# Shaping a minibinder against the toxin CcdB

A phenylalanine on a short helix of the *Pantoea* toxin CcdB marks the site studied here. Around it lie strands and loops that mix nonpolar side chains with polar and positively charged ones. The binder is a 69-residue miniprotein that meets this surface with two helices.

Target sequence: MQFDVFSHKNSNPYPLLIEVQSDIIDLPGRRVMVPLVHHESFSEKVSNDLCPEIRINNETYRAVIYAIGTVPERFLTEVVGDVSHHGNEIKDALYRMIWGF

Starting binder: NPELTRELREFAMENFEENQEIVDAVDAAAEEGADEDELEAIFWDALEKRMEEMGKEFEEILERFRRAS

This is the structural model for those sequences.
């Protein structure tokens, strides 16, 4: 479901992935995802406007918007969270990347 | 700054296309009989390497426009 957070088995530096495709879209065998990296591992030079901060279970991640891509559904093993409350921030950052400020 | 906007858009599109190439490589390996552990290694290892490259490229784009302004 849109804004579900998935884990994968190799946790560093990319422990989590956000599903960003609309729930209306059916892309067989693949899902459009944005990787999350731990805030500590991410560049201090990139503003939150382009790669927003995402809070999950008292940890802070950065949504790496420029790394948006598809992930084979077969590799998405477990939903570990939901970040729909960051939905507007994620949508705005995608808009900025594609359409500008 | 429409020039920065255009470069960021082109960067994002290039990254998306390169990600699709990784997924296509996974599909090709599956057709040749690779097992699931090998398929996952192909995908996650390539994505990790690509993420490092993208991070460097993104900072270079931002720095170039900072210096030009």
């Amino acid at each position: 479901m849109q804004f579900d957070v998935f884990s994968h088995k190799n946790s560093n530096p990319y422990p989590l992935l956000i599903e960003v495709q609309s729930d209306i879209i059916d892309l067989p065998g693949r899902r459009v995802m944005v990787p999350l990296v731990h805030h500590e591992s991410f560049s201090e030079k990139v503003s939150n406007d382009l790669c927003p901060e995402i809070r999950i279970n008292n940890e802070t991640y950065r949504a790496v918007i420029y790394a948006i891509g598809t992930v084979p559904e077969r590799f998405l093993t477990e939903v570990v969270g939901d970040v729909s409350h960051h939905g507007n921030e994620i949508k705005d950052a995608l808009y900025r990347m594609i359409w500008g400020f | 700054n429409p020039e920065l906007t255009r470069e960021l858009r082109e960067f994002a599109m290039e990254n998306f296309e390169e990600n699709q190439e990784i997924v296509d490589a996974v599909d090709a390996a599956a057709e040749e009989g690779a097992d699931e552990d090998e398929l996952e290694a192909i995908f996650w290892d390539a994505l990790e390497k690509r993420m490092e490259e993208m991070g460097k490229e993104f900072e270079e784009i931002l720095e170039r426009f900072r210096r030009a302004s």

No affinity has been measured here, and all structures and outcomes are computed predictions. Each step makes one mutation in the best design so far and is compared with that design.

## Step 1: E40M

With E40M, in binder helix 2, predicted affinity falls. The glutamate lies against target K9 and F75 and forms a salt bridge with K9. Methionine keeps F75 and reaches H8, but it has no charge to offer the lysine, which may explain the loss.

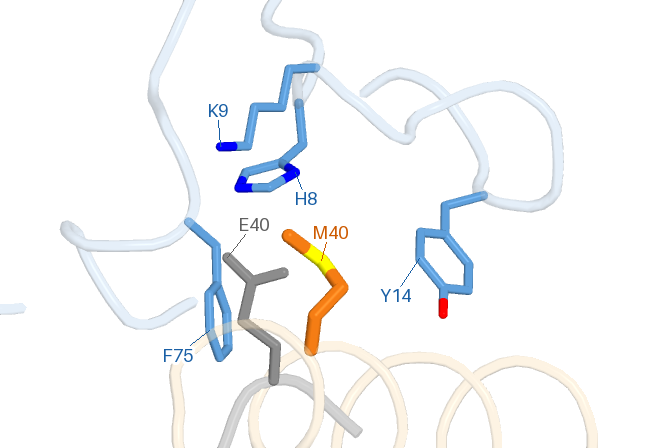
Binder E40M near target H8, K9, Y14 and F75, with the old side chain gray, the new one orange and target residues blue. Only one of the repeated predictions is pictured each time, with dashes for its possible hydrogen bonds; the text follows the consensus of the predictions, so the two can differ.

## Step 2: D27R

The helix 1 mutant D27R is predicted to bind worse. The aspartate forms a salt bridge with target R30, whereas arginine finds no stable partner. Reversing the charge probably trades attraction for repulsion.

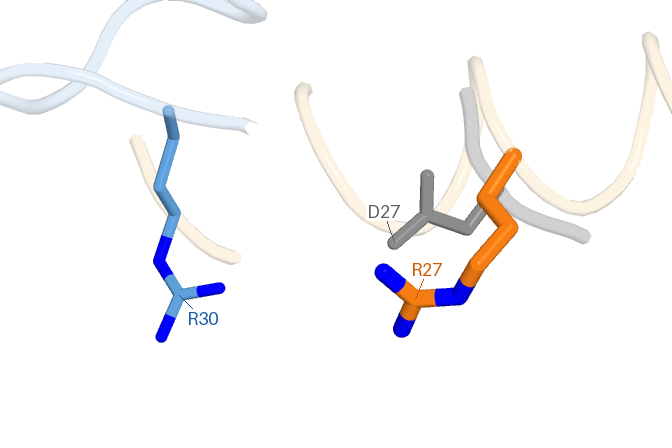
Binder D27R beside target R30.

## Step 3: E48Y

E48Y, in helix 2, lowers predicted affinity. The glutamate rests against the target loop at P13 and Y14, while tyrosine touches P15 instead. Binder M51 also loses Y14, suggesting that the bulky ring disturbs the fit along this loop.

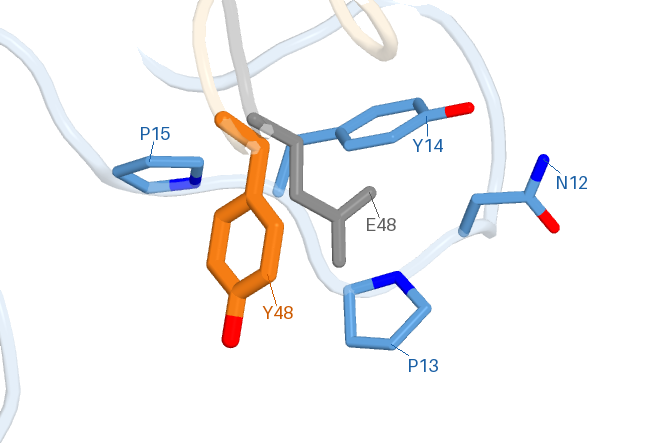
Binder E48Y with target N12, P13, Y14 and P15.

## Step 4: W44V

Predicted affinity drops with W44V in helix 2. Tryptophan's broad ring system spans target H8, L17, V71 and F75. Valine contacts only Y14 and seems too small to cover this largely nonpolar patch.

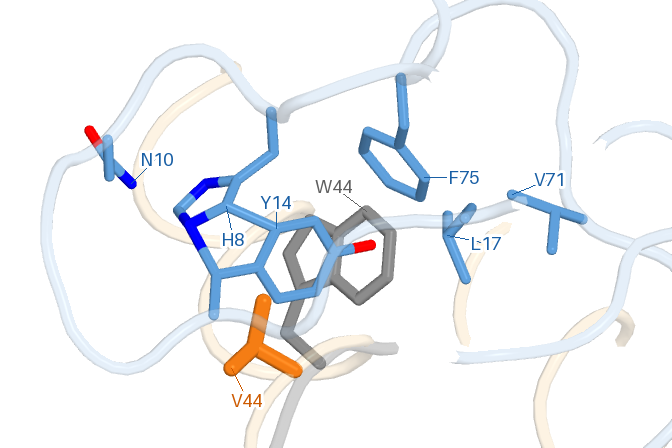
Binder W44V among target H8, N10, Y14, L17, V71 and F75.

## Step 5: F16V

F16V, in helix 1, is also predicted to bind worse. Phenylalanine covers target I68 and G69, where the glycine leaves the strand's backbone open to a flat ring. Valine only grazes I68, so lost surface contact is the likely cost.

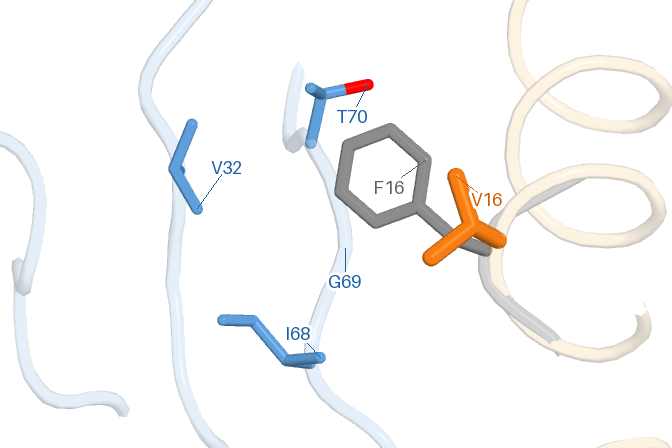
Binder F16V with target V32, I68, G69 and T70.

## Step 6: F43A

With F43A, in helix 2, predicted affinity falls sharply. The phenylalanine nestles against target V71, P72 and F75. The alanine variant cannot be placed reliably on the target, so its contacts are unknown, but the ring looks like a central hydrophobic anchor.

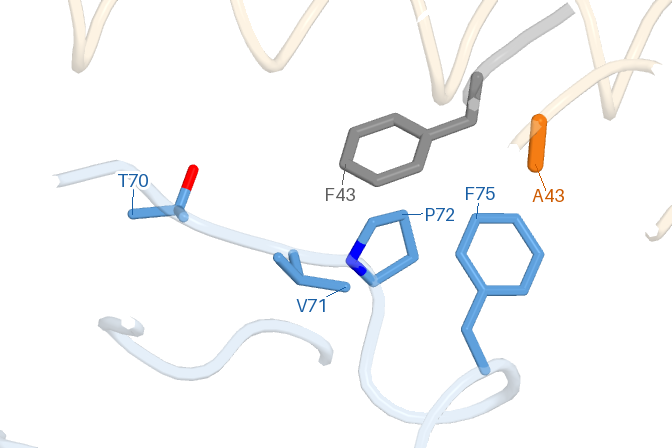
The site of binder F43A, with target T70, V71, P72 and F75.

## Step 7: M54Y

M54Y, in helix 2, gives weaker predicted binding. Methionine touches target Y66 and A67, and tyrosine retains only Y66. A flexible chain may follow this loop better than a rigid ring.

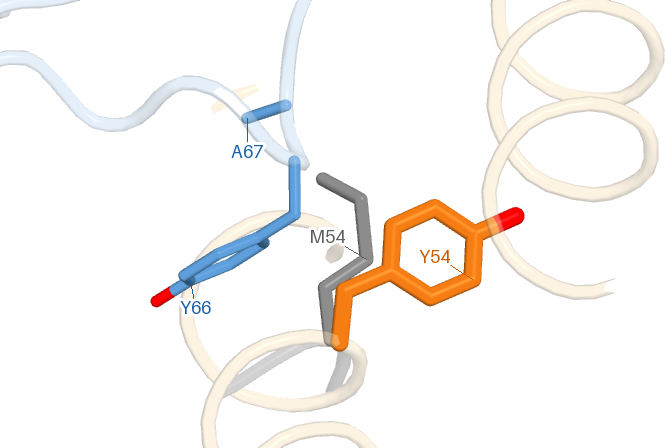
Binder M54Y next to target Y66 and A67.

## Step 8: Q20L

Predicted affinity declines with Q20L in helix 1. Glutamine lies against target T70 and hydrogen-bonds to it. Leucine cannot make that bond and merely brushes R30 and T70, suggesting that this spot suits a polar group.

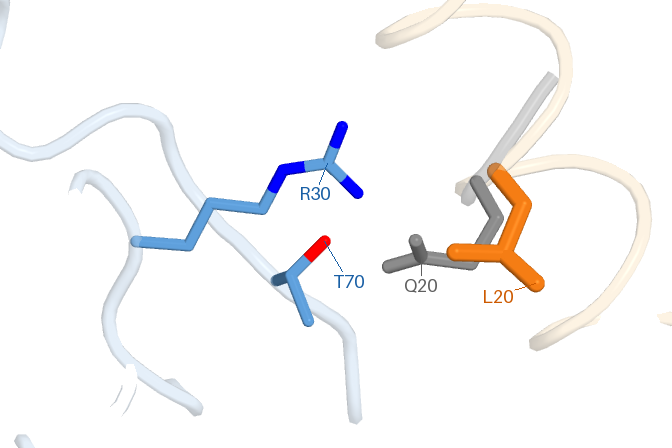
Binder Q20L near target R30 and T70.

## Step 9: M51I

The helix 2 variant M51I is predicted to bind worse. Methionine extends among target Y14, P35, V64 and A67, while isoleucine keeps only Y14 and P35. Both are hydrophobic, so the shorter, branched shape is the probable cause.

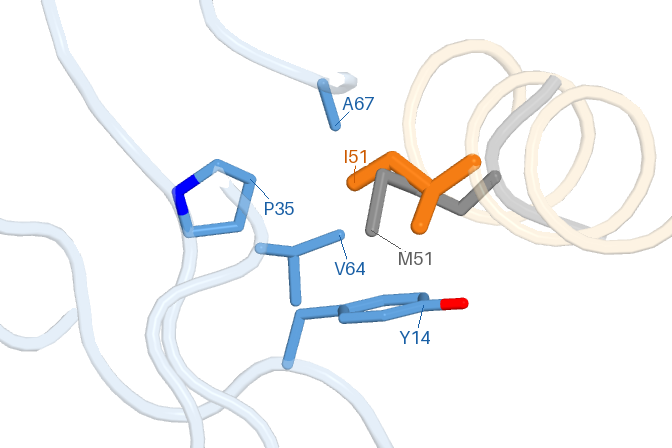
Binder M51I among target Y14, P35, V64 and A67.

## Step 10: E40L

E40L brings a large fall in predicted affinity. Like methionine at this helix 2 position, leucine touches target H8 and F75 and gives up the K9 salt bridge. Losing the acid may hurt both variants, but their similar contacts do not explain why leucine fares so much worse.

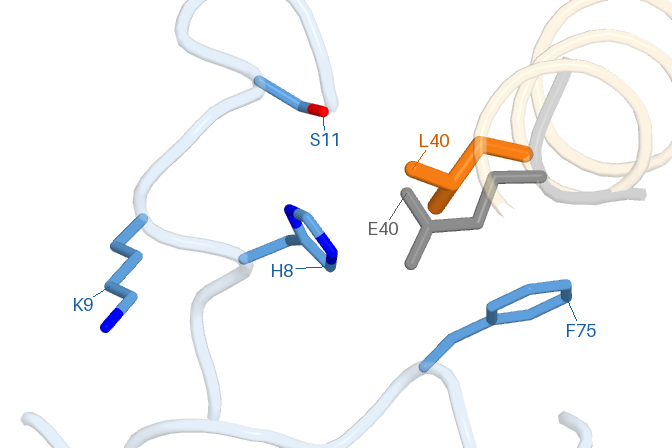
Binder E40L with target H8, K9, S11 and F75.

## Step 11: E52N

For E52N, in helix 2, predicted affinity goes down. The glutamate only skims target Y14, and asparagine has no persistent target contact. So small a local change does not readily account for the result.

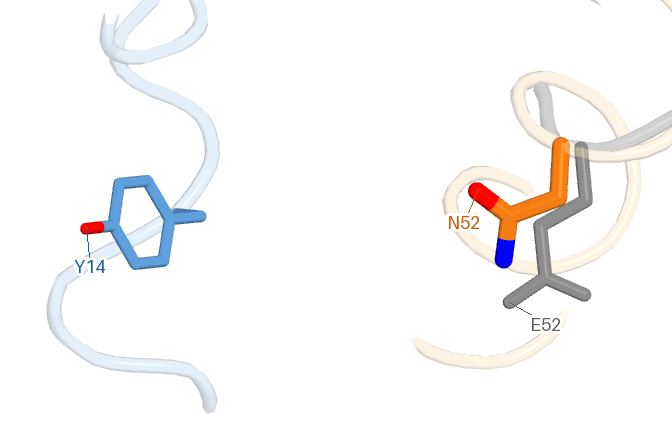
Binder E52N near target Y14.

## Step 12: F58Y

F58Y, in helix 2, is predicted to bind far worse. Phenylalanine sits among target V46, L50, Y66 and M97, and tyrosine keeps all but M97. The added hydroxyl may crowd this hydrophobic pocket, or be buried without a hydrogen-bond partner.

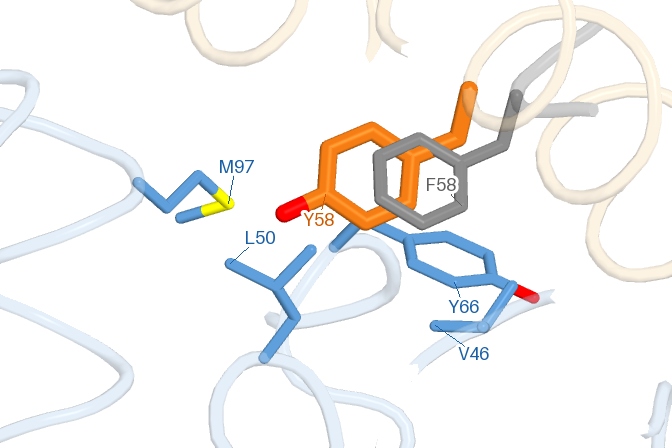
Binder F58Y among target V46, L50, Y66 and M97.

## Step 13: F43V

Predicted affinity drops steeply with F43V. As with alanine at this helix 2 position, no trustworthy arrangement of the complex emerges. A small hydrophobic side chain apparently cannot replace the ring against target V71, P72 and F75.

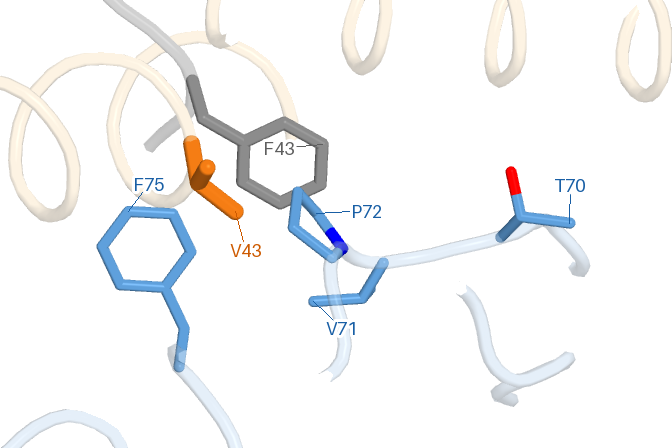
The site of binder F43V, with target T70, V71, P72 and F75.

## Step 14: D27E

With D27E, in helix 1, predicted affinity rises. Both acids form a salt bridge with target R30, and glutamate's extra methylene may allow a more comfortable geometry. Together with D27R, this suggests a preference for negative charge here.

Elsewhere, binder F16 gains contact with target T70, while binder L39 loses target F75. Binder R9 and N15 also lose their hydrogen bonds to the backbone of target M97 and Y66, respectively. D27E is carried forward as the best design so far.

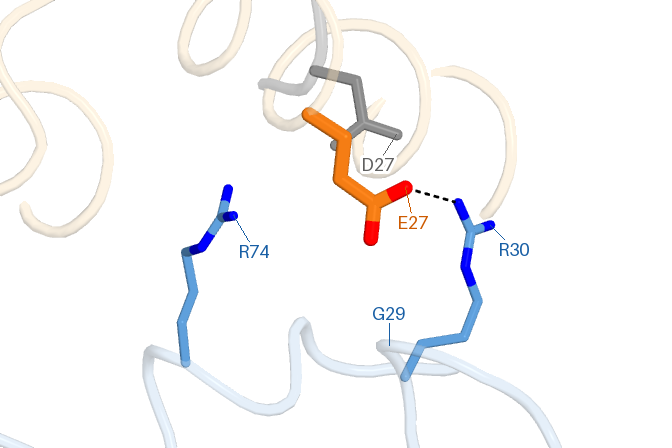
Binder D27E with target G29, R30 and R74.

## Step 15: N19K

Adding N19K, in helix 1, makes predicted binding much worse. Asparagine fits against target G69 and T70, hydrogen-bonding to both the backbone and the side chain of T70. Lysine bonds instead to the backbone of A67 and I68. Its long chain seems to overshoot a site suited to a short amide.

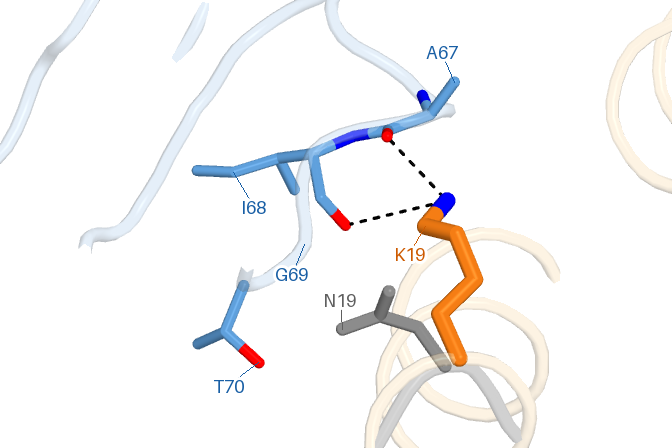
Binder N19K along target A67, I68, G69 and T70.

## Step 16: M54N

M54N, in helix 2, reduces predicted affinity. Methionine reaches target Y66 and A67, but the shorter, polar asparagine makes only glancing contact with Y66. Tyrosine also lost A67, so a flexible nonpolar chain that covers both residues appears to be the better match.

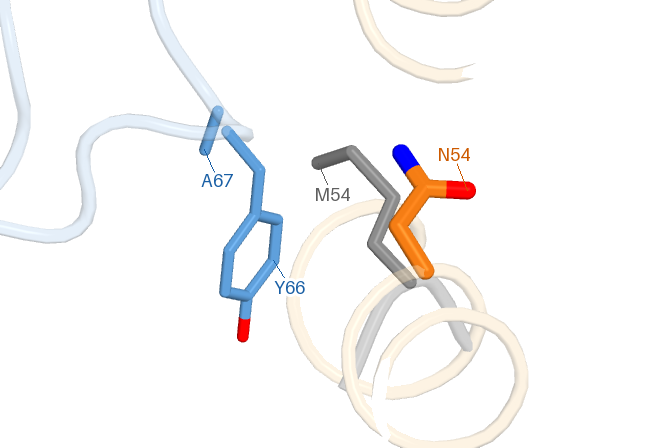
Binder M54N next to target Y66 and A67.

## Step 17: T5P

T5P, near the start of helix 1, is predicted to bind better. In the best design so far, threonine touches target G100, and proline does the same. Meanwhile, binder R9 and N15 regain their hydrogen bonds to the backbone of target M97 and Y66. Proline is often tolerated in a helix's first turn, and its rigidity may help position this end of the binder. T5P is kept alongside D27E.

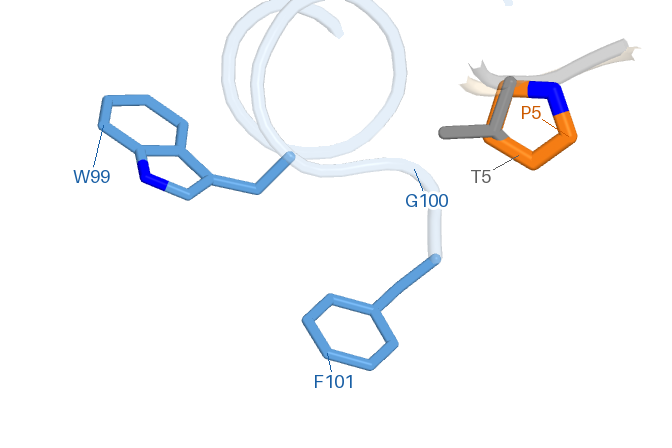
Binder T5P near target W99, G100 and F101.

## The resulting design

The best design overall carries T5P and D27E. It is predicted to bind far better than the starting binder, and its interface is modelled with confidence.

Final binder: NPELPRELREFAMENFEENQEIVDAVEAAAEEGADEDELEAIFWDALEKRMEEMGKEFEEILERFRRAS

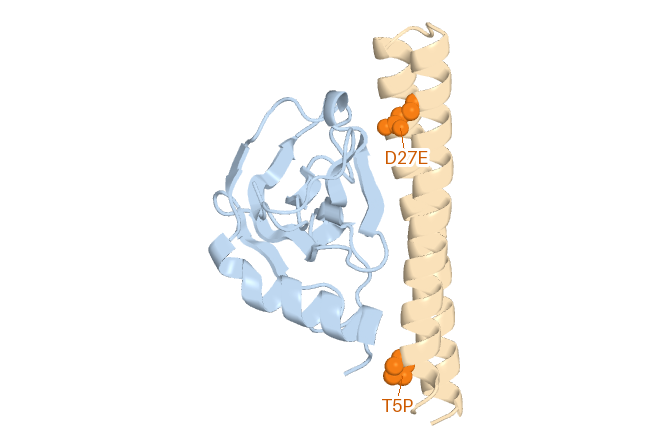
The whole final complex, with the target pale blue, the binder pale orange and the side chains that differ from the start as orange spheres.

## What CcdB asks of a binder

The predictions favor large hydrophobic side chains matched closely to their sites. Binder F43 against target V71, P72 and F75, and binder F58 among target V46, L50, Y66 and M97, are especially sensitive, and both do best as phenylalanine. Binder W44 and F16 add broad aromatic contact, while M51 and M54 supply flexible reach toward target A67 and its neighbors.

Around these anchors, the models favor polar partners: a short amide at binder 19 and glutamine at 20 for target T70, and an acid at 27, preferably glutamate, for target R30. Proline is preferred to threonine at binder 5. Glutamate beats the alternatives tried at binder 40, 48 and 52, although the E40 salt bridge with target K9 is absent from the final model.

The changes to avoid, according to these predictions, are shrinking the aromatic anchors, adding a hydroxyl at binder 58, replacing the methionines with branched, bulky or short polar residues, putting nonpolar side chains at 20 or 40, and placing a long positive side chain at 19 or 27.